The target was RecX from Vibrionaceae, a regulator of the bacterial recombinase RecA. The site was a mostly helical surface that mixed exposed phenylalanines with charged and polar side chains, and an 82-residue minibinder faced it with its second and third helices. All structures and binding effects described here were inferred by computation, not observed in experiments.

Target sequence: MGLLARRDHSELELRQKLAQKQYPSEDIDTAIEHCFYHGWIDDKRFAESMLRQGVLKGHGWQRICFDAKRKGISTPLLETAQENQQHDWYALAKELAVRRFGDYDGVLPEADFKQRSKWMRYLQSRGFNFDQINYALSSSD

Starting binder sequence: MEEEIIKALEEFIEKHFPPDEKNIYYPFFKAMLEFLEEEYKNNPDMIPFAMENLKDNGEEVLESLSDEEVKKDLKKIIEKLQ

Co-folded model of the target and the binder:
């Protein structure tokens, strides 16, 4: 099948592409079964790839999980990939904050909540959680 | 539905987190509100992500909050995010 020649695919991606070509669902099931038998699709390998690419894009866990679910990759499968790859989300959030906002002494005046809120909004959009964002914006001890 | 959540979060912040220099939660909830408002207006494809983000971060913050009235009101917002 030409759809498999370009890169790893999730089962869901392949089903969607075959449906777009208007194949009957039973023929799609047969083709998917054949691909699994021959090892041509592998959701575990696809999850590993999505995790690596998400980290390289500066995404946090929440964003990577969201993107992966849209491609048919469950959060438990992505958790297995994380156990293998061992990314430090706190360090990644800190590195991104330093790269984006500059290296700061880690103490903002509390009266400057507007600036802190803008920085937190950016890190939230990248998919980092409350604890990771607070760590990223805290002083370097 | 999204407008209702935005309004509820606004009212929640005004009720419980006046802007003062000693409250670490105000800038965070303000950032959550502004993130949701931005995506609602400018990036509708990312609204589901913004809603998931609010739910997950809200649940995390519930564990650190001690004020029962604050926790009750935040739980109501999270429950709307079904």
């Amino acid at each position: 099948m030409g759809l498999l020649a370009r890169r790893d695919h999730s089962e869901l991606e392949l089903r969607q592409k075959l449906a777009q070509k208007q194949y009957p669902s039973e023929d799609i099931d047969t083709a998917i079964e054949h691909c699994f038998y021959h090892g041509w699709i592998d959701d575990k390998r696809f999850a590993e790839s999505m995790l690596r690419q998400g980290v390289l894009k500066g995404h946090g866990w929440q964003r990577i999980c969201f993107d992966a679910k849209r491609k048919g990759i469950s959060t438990p499968l992505l958790e297995t990939a994380q156990e293998n790859q061992q990314h430090d989300w706190y360090a990644l959030a800190k590195e991104l904050a330093v790269r984006r906002f500059g290296d700061y002494d880690g103490v903002l005046p509390e009266a400057d909540f507007k600036q802190r809120s803008k920085w937190m909004r950016y890190l939230q959009s990248r998919g980092f959680n409350f604890d990771q964002i607070n760590y990223a914006l805290s002083s370097s001890d | 539905m999204e407008e209702e959540i935005i309004k509820a979060l606004e009212e929640f912040i005004e009720k419980h987190f006046p802007p003062d220099e000693k409250n670490i939660y105000y800038p965070f909830f303000k950032a959550m509100l502004e993130f949701l408002e931005e995506e609602y207006k400018n990036n509708p494809d990312m609204i589901p992500f913004a809603m998931e983000n609010l739910k997950d971060n809200g649940e995390e913050v519930l564990e650190s909050l001690s004020d029962e009235e604050v926790k009750k009101d935040l739980k109501k917002i999270i429950e709307k995010l079904q």

Each mutant was made from, and compared with, the best binder so far, called the working design.

With p.Asp20Phe/p.Asn23Phe/p.Ala31Asp/p.Met46Tyr, the binder was predicted to rank far below the working design. Binder Ala31 had nestled against target Ser117, Met120 and Arg121, and binder Met46 against target Arg63 and Phe66, while the two loop residues only grazed target Phe113. The mutant could not be placed reliably. Aspartate may have suited the snug Ala31 site poorly, but its effect was not isolated.

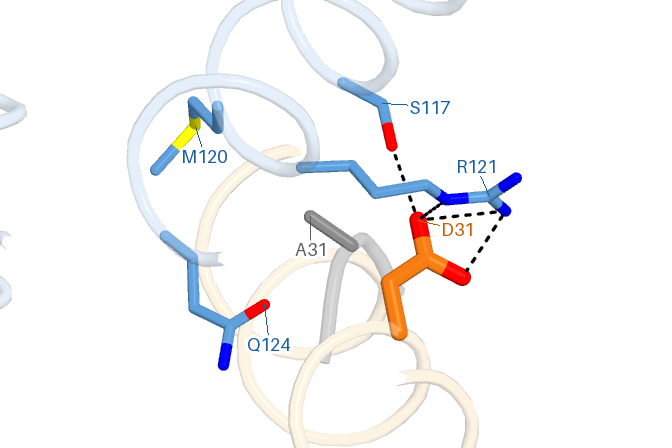
The p.Ala31Asp swap is shown with target Ser117, Met120, Arg121 and Gln124, with the old side chain gray, the new one orange and target residues blue. The close-ups each come from a single predicted structure, whose polar contacts are dashed; some don't hold up in repeat predictions, and the text doesn't count them.

Binding was modelled for p.Lys22Phe/p.Phe28Ser/p.Phe35His/p.Asn57Tyr, which hurt it severely. No dependable complex emerged. Binder Phe28 had rested on target Met120 and Phe130, and a small polar serine probably could not cover that hydrophobic patch. The swaps also replaced binder Phe35, which had lain against target Arg121 and Ser125, and binder Asn57, a hydrogen-bond partner of target Gln62.

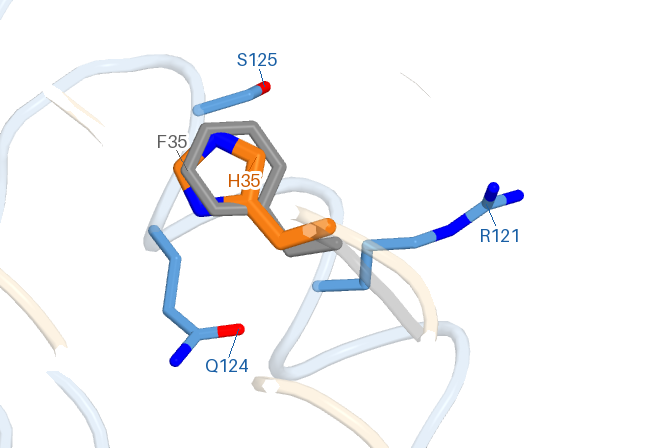
The p.Phe35His swap is shown with target Arg121, Gln124 and Ser125.

Once p.Met32Gly/p.Met46Pro/p.Glu52Gln/p.Glu60Ser was introduced, the binder was expected to bind much more loosely. Its position on the target became uncertain. Binder Glu52 had formed a salt bridge with target Lys69, and binder Glu60 had hydrogen-bonded to the target backbone at Phe130 and Asp131. Besides replacing these residues, the mutant put glycine and proline into helices, which they may have destabilized.

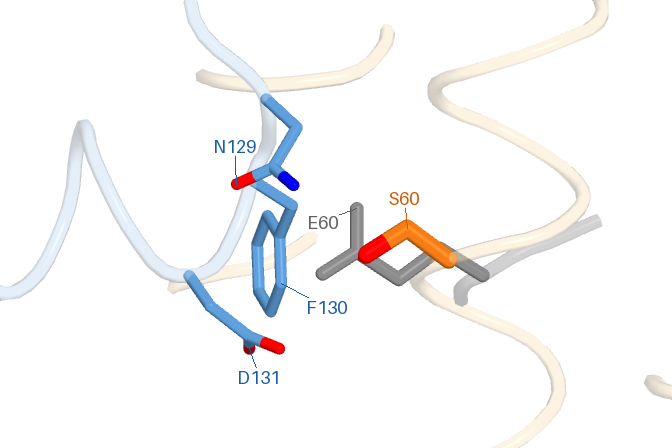
The p.Glu60Ser swap is shown with target Asn129, Phe130 and Asp131.

The net result of p.Tyr25Trp/p.Pro27Gly/p.Phe49Leu/p.Val61Ile was much poorer predicted binding. Binder Tyr25 and Val61 had contacted target Phe130, binder Pro27 had sat against target Phe113 and Arg116, and binder Phe49 had spanned target Gln62, Arg63, Phe66 and Ser125. The swaps plausibly disturbed the fit across the site, although no trustworthy arrangement was available to confirm this.

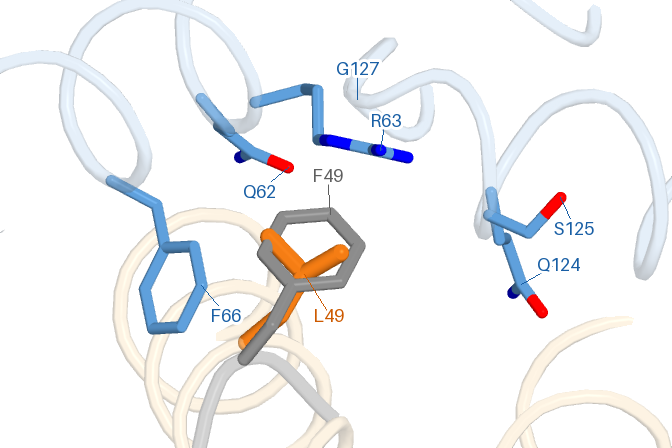
The p.Phe49Leu swap is shown with target Gln62, Arg63, Phe66 and Ser125.

As a result of p.Met32Phe, predicted affinity decreased. On binder helix 2, the ring packed against target Gln124, which methionine had only brushed, and binder Asn57 and Glu60 gained contacts with target Asn129. Binder Met46, however, lost its contact with target Arg63. These mixed changes did not clearly explain the decline.

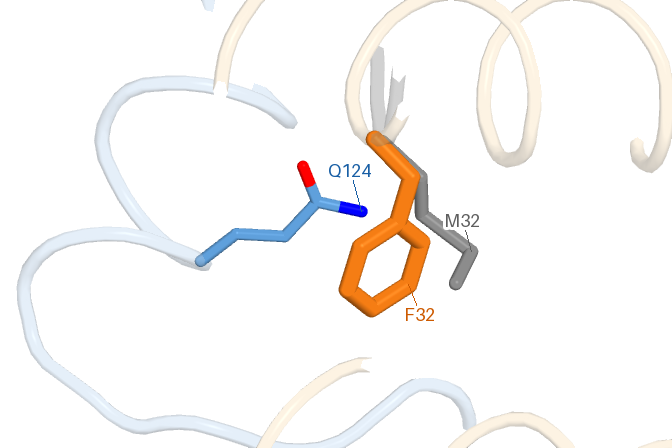
The p.Met32Phe swap is shown with target Gln124.

With p.Asp20Trp/p.Phe35Leu/p.Phe49Met/p.Glu60Lys, the binder was predicted to rank below the working design. Binder Trp20 found no stable partner, whereas Leu35 kept the old contacts and added target Gln124. Binder Met49 no longer reached target Gln62 or Ser125, and binder Lys60 gave up the backbone hydrogen bonds without forming a salt bridge to target Asp131. Either loss could have contributed.

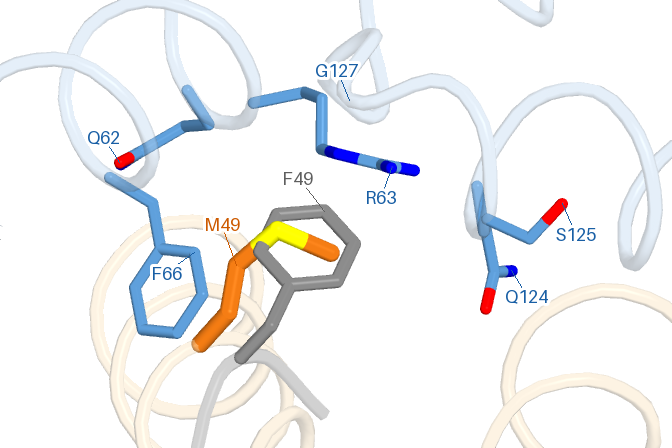
The p.Phe49Met swap is shown with target Gln62, Arg63, Phe66 and Ser125.

Binding was modelled for p.Glu34Gly/p.Phe35Thr/p.Phe49His/p.Asp56Leu, which weakened it. The salt bridge from binder Glu34 to target Arg121 disappeared, although binder Glu38 formed one instead. Binder Thr35 scarcely reached the target, and His49 lost contact with target Gln62 and Ser125. New packing between binder Leu56 and target Gln62 apparently did not make up for the smaller side chains elsewhere.

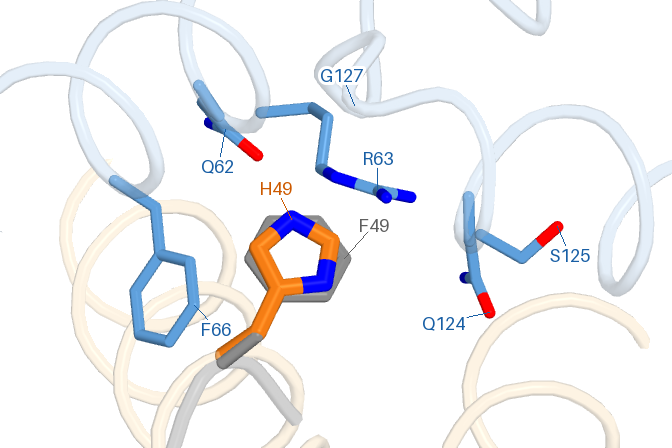
The p.Phe49His swap is shown with target Gln62, Arg63, Phe66 and Ser125.

Once p.Ala31Thr/p.Glu34Leu/p.Met46Phe/p.Phe49Ile was introduced, the binder was expected to bind far more loosely. The complex could not be modelled with confidence. Leucine at binder position 34 could not keep the salt bridge to target Arg121, and the beta-branched residues at binder positions 31 and 49 may have fitted badly where a methyl group and a flat ring had been.

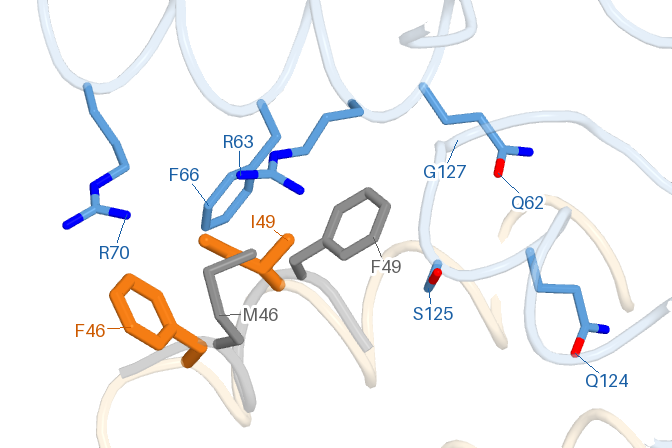
The p.Met46Phe/p.Phe49Ile swaps are overlaid on the working design's pose, with target Gln62, Arg63, Phe66 and Arg70.

The net result of p.Lys22Asn/p.Pro27Arg/p.Phe28Tyr/p.Glu52Tyr was much poorer computed binding, with no reliable placement. A long, charged arginine replaced the compact binder Pro27 near target Arg116, and binder position 28 gained a hydroxyl near target Met120 and Phe130. Crowding or repulsion there may have added to the loss of the acidic partner for target Lys69.

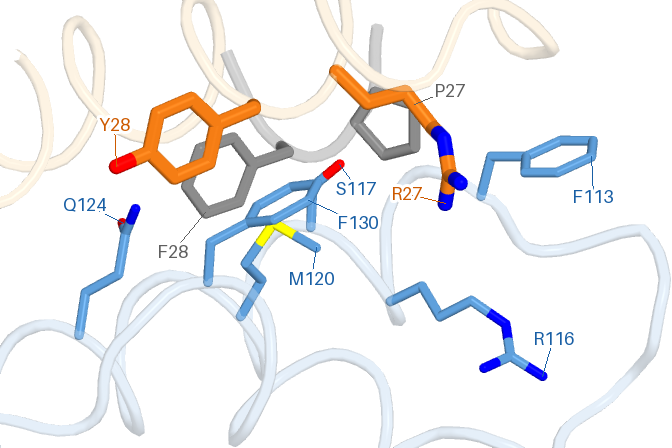
The p.Pro27Arg/p.Phe28Tyr swaps are shown with target Phe113, Arg116, Met120 and Phe130.

As a result of p.Ala31Asn/p.Glu34Lys/p.Asn57Asp/p.Glu60Asp, predicted affinity fell sharply. The new contacts could not be determined, but charge offered a possible explanation. Binder Lys34 put a positive charge where glutamate had paired with target Arg121, while binder Asp57 and Asp60 concentrated negative charge on the stretch of helix 3 near target Asp131.

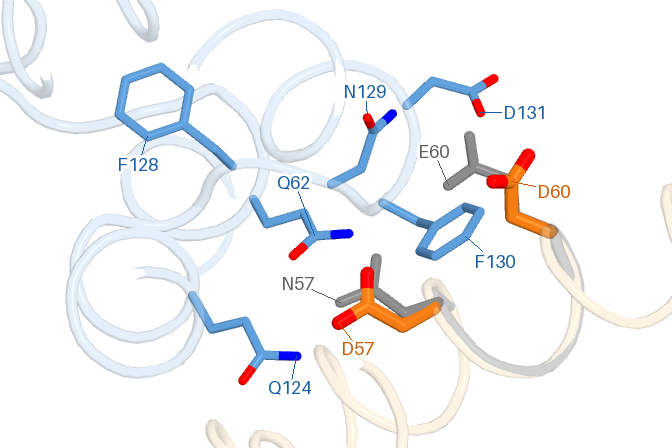
The p.Asn57Asp/p.Glu60Asp swaps are overlaid on the working design's pose, with target Gln62, Asn129, Phe130 and Asp131.

With p.Phe49Leu alone, the binder was predicted to rank below the working design. Leucine retained target Arg63 and Phe66 but not Gln62 or Ser125, as had methionine and histidine. Binder Asn53 also lost its hydrogen bond to target Gln62, and binder Met46 its packing against target Arg63. The broad phenyl ring therefore seemed necessary to span this part of the site.

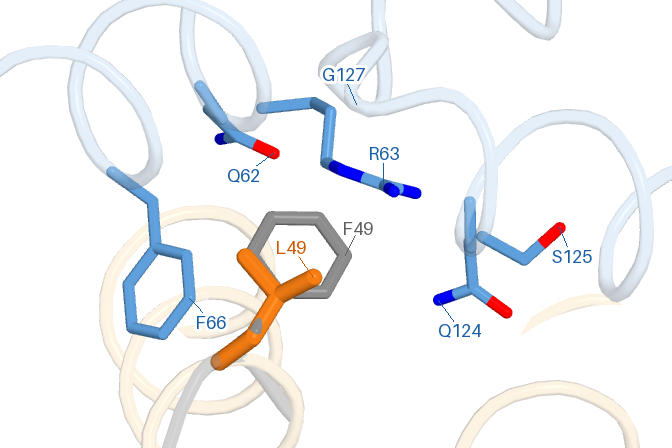
The p.Phe49Leu swap is shown with target Gln62, Arg63, Phe66 and Ser125.

Binding was modelled for p.Phe35His alone, which neither helped nor hurt appreciably. Histidine kept the contact with target Ser125 but no longer lay against target Arg121. This position appeared to tolerate a smaller, more polar ring, suggesting that the swap had not by itself caused the steep decline of the earlier mutant containing it.

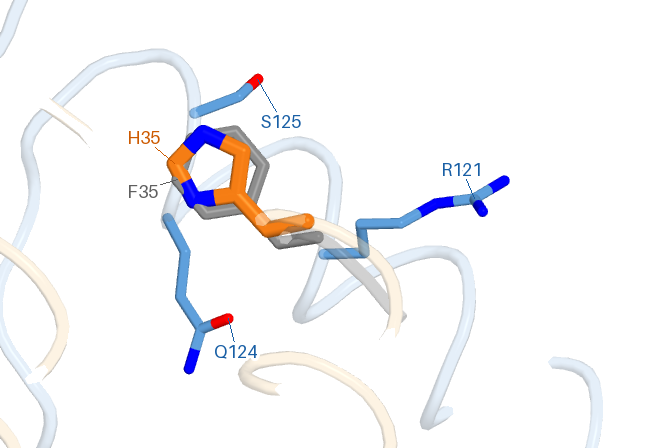
The p.Phe35His swap is shown with target Arg121, Gln124 and Ser125.

Once p.Glu60Ile was introduced, the binder was expected to bind much more tightly. Glutamate on binder helix 3 had hydrogen-bonded to the target backbone, but at the cost of holding a negative charge near target Asp131. Isoleucine instead packed against target Asn129 and Phe130. Relief of repulsion and added hydrophobic contact probably outweighed the lost bonds. Elsewhere, binder Ala31 and Glu52 gained backbone hydrogen bonds to target Ser117 and Gln62, respectively, while binder Asn57 lost its bond to that glutamine. This mutant replaced the starting sequence as the working design.

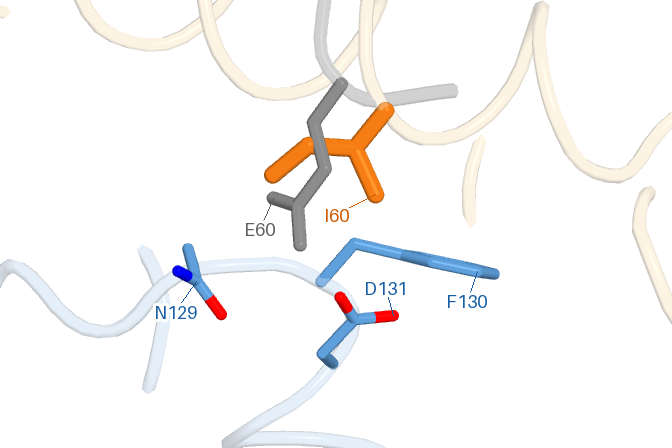
The p.Glu60Ile swap is shown with target Asn129, Phe130 and Asp131.

The net result of p.Asn23Asp/p.Pro27Arg/p.Phe28Tyr/p.Asn57Lys was much poorer predicted binding, and the bound arrangement was uncertain. Binder Asn57 had been lying against target Asn129 and Phe130 and bonding to the latter's backbone, a role that the longer lysine may not have filled. The recurrence of p.Pro27Arg/p.Phe28Tyr cast suspicion on that pair without isolating either swap.

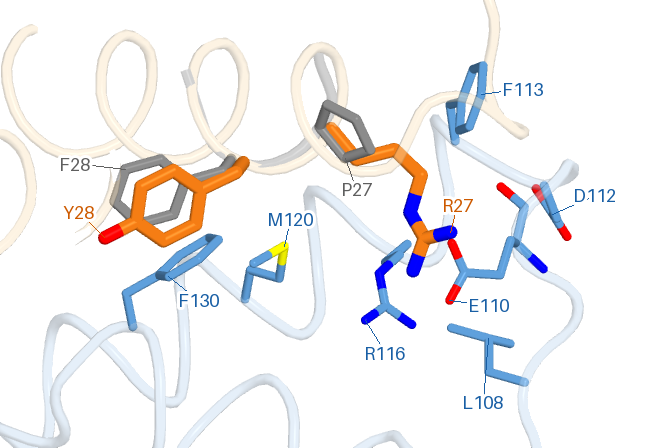
The p.Pro27Arg/p.Phe28Tyr swaps are overlaid on the working design's pose, with target Phe113, Arg116, Met120 and Phe130.

As a result of p.Tyr26Phe/p.Pro27Val/p.Ala31Asp/p.Asn53Thr, computed affinity dropped steeply. Binder Phe26 only skimmed target Phe113, and binder Val27 lacked proline's contacts with target Arg116 and Ser117. Binder Asp31 hydrogen-bonded to target Ser117 but left Met120. Binder Thr53 made neither of asparagine's hydrogen bonds to target Gln62 and Gln124, and binder Glu52 and Asp56 also lost their bonds to target Gln62. Both helices thus seemed less well anchored.

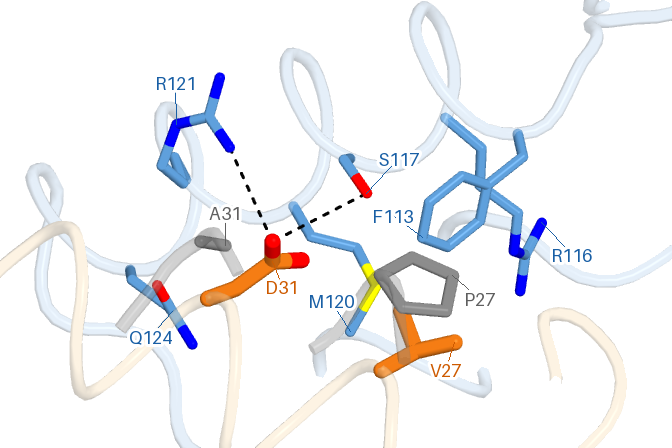
The p.Pro27Val/p.Ala31Asp swaps are shown with target Phe113, Ser117, Met120 and Arg121.

With p.Met32Phe/p.Phe35Tyr/p.Asn53Ser/p.Ser64Lys, the binder was predicted to rank above the working design, and all four swaps were carried forward. Binder Phe32 packed against target Gln124 and formed a backbone hydrogen bond to it, while binder Tyr35 added that residue to its contacts with target Arg121 and Ser125. Binder Ser53 preserved a hydrogen bond to target Gln62. Where binder Ser64 had hardly reached target Phe130, lysine lay against the ring and formed a salt bridge with target Asp131. These gains apparently outweighed lost contacts at binder Lys22 and Pro27. No single swap could be credited, and because p.Met32Phe alone had been unfavorable, it either depended on the new context or was offset by its companions.

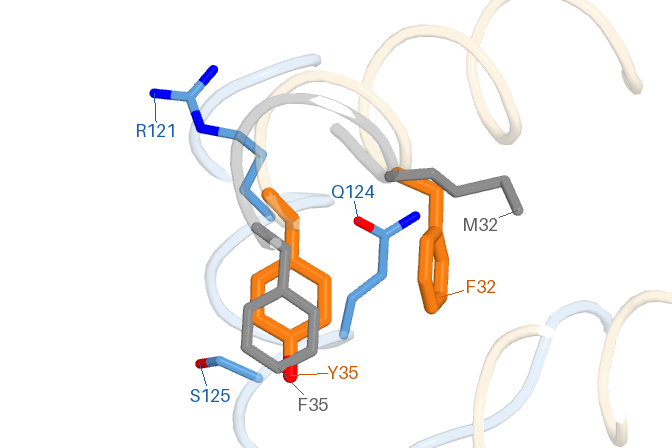
The p.Met32Phe/p.Phe35Tyr swaps are shown with target Arg121, Gln124 and Ser125.

Binding was modelled for p.Glu39Val, which weakened it. Neither residue at this position on binder helix 2 made lasting contact with the target, so direct contacts did not explain the result. Binder Glu34 lost a hydrogen bond to target Ser117 and binder Tyr35 lost packing against target Gln124, while binder Ala31 and Phe49 gained contacts, perhaps reflecting a small shift of the helix.

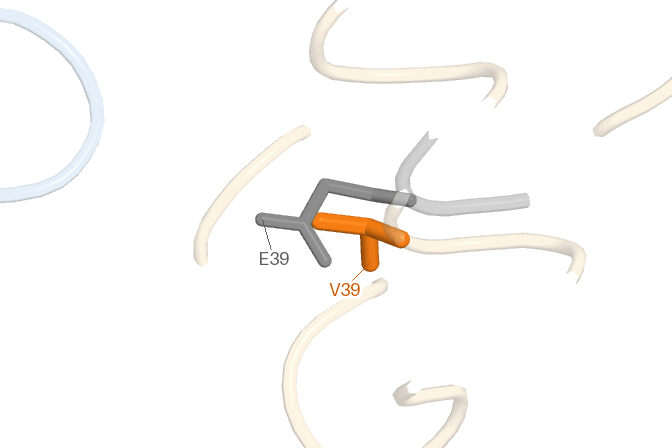
The p.Glu39Val swap is shown, with no target residue near enough to be drawn.

The best design overall carried p.Met32Phe/p.Phe35Tyr/p.Asn53Ser/p.Glu60Ile/p.Ser64Lys. It was predicted to bind far better than the starting binder, and its interface was modelled with confidence.

Final binder sequence: MEEEIIKALEEFIEKHFPPDEKNIYYPFFKAFLEYLEEEYKNNPDMIPFAMESLKDNGEIVLEKLSDEEVKKDLKKIIEKLQ

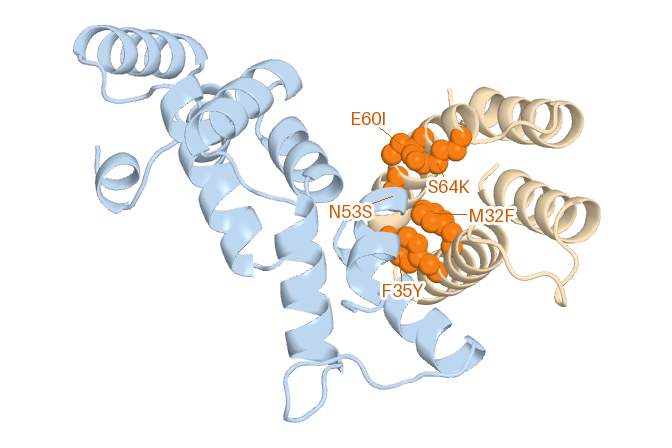
The whole final complex is shown with the target pale blue, the binder pale orange and the side chains that differ from the start as orange spheres.

Taken together, the predictions favored a binder that surrounded target Phe130 with nonpolar surface, supplied by binder Ile24, Tyr25, Phe28, Ile60 and Val61. The clearest single gain came from a hydrophobic residue in place of an acid at binder position 60, and a lysine at 64 complemented nearby target Asp131, although it was never tested alone. At target Gln62, Arg63 and Phe66, the predictions favored phenylalanine at binder position 49, supported by a hydrogen-bonding asparagine or serine at 53. Along binder helix 2, the best design kept Tyr26 and the compact Pro27 and Ala31 against target Phe113 and Met120, with rings at binder positions 32 and 35 beside target Gln124. It also kept binder Glu34 and Glu52 opposite target Arg121 and Lys69.

In the binder, single swaps argued against leucine at 49 and valine at 39. With less certainty, because the swaps came in groups, the predictions also disfavored replacing Pro27 or Phe28, enlarging Ala31, removing the salt-bridging glutamates, and introducing glycine or proline into the interface helices.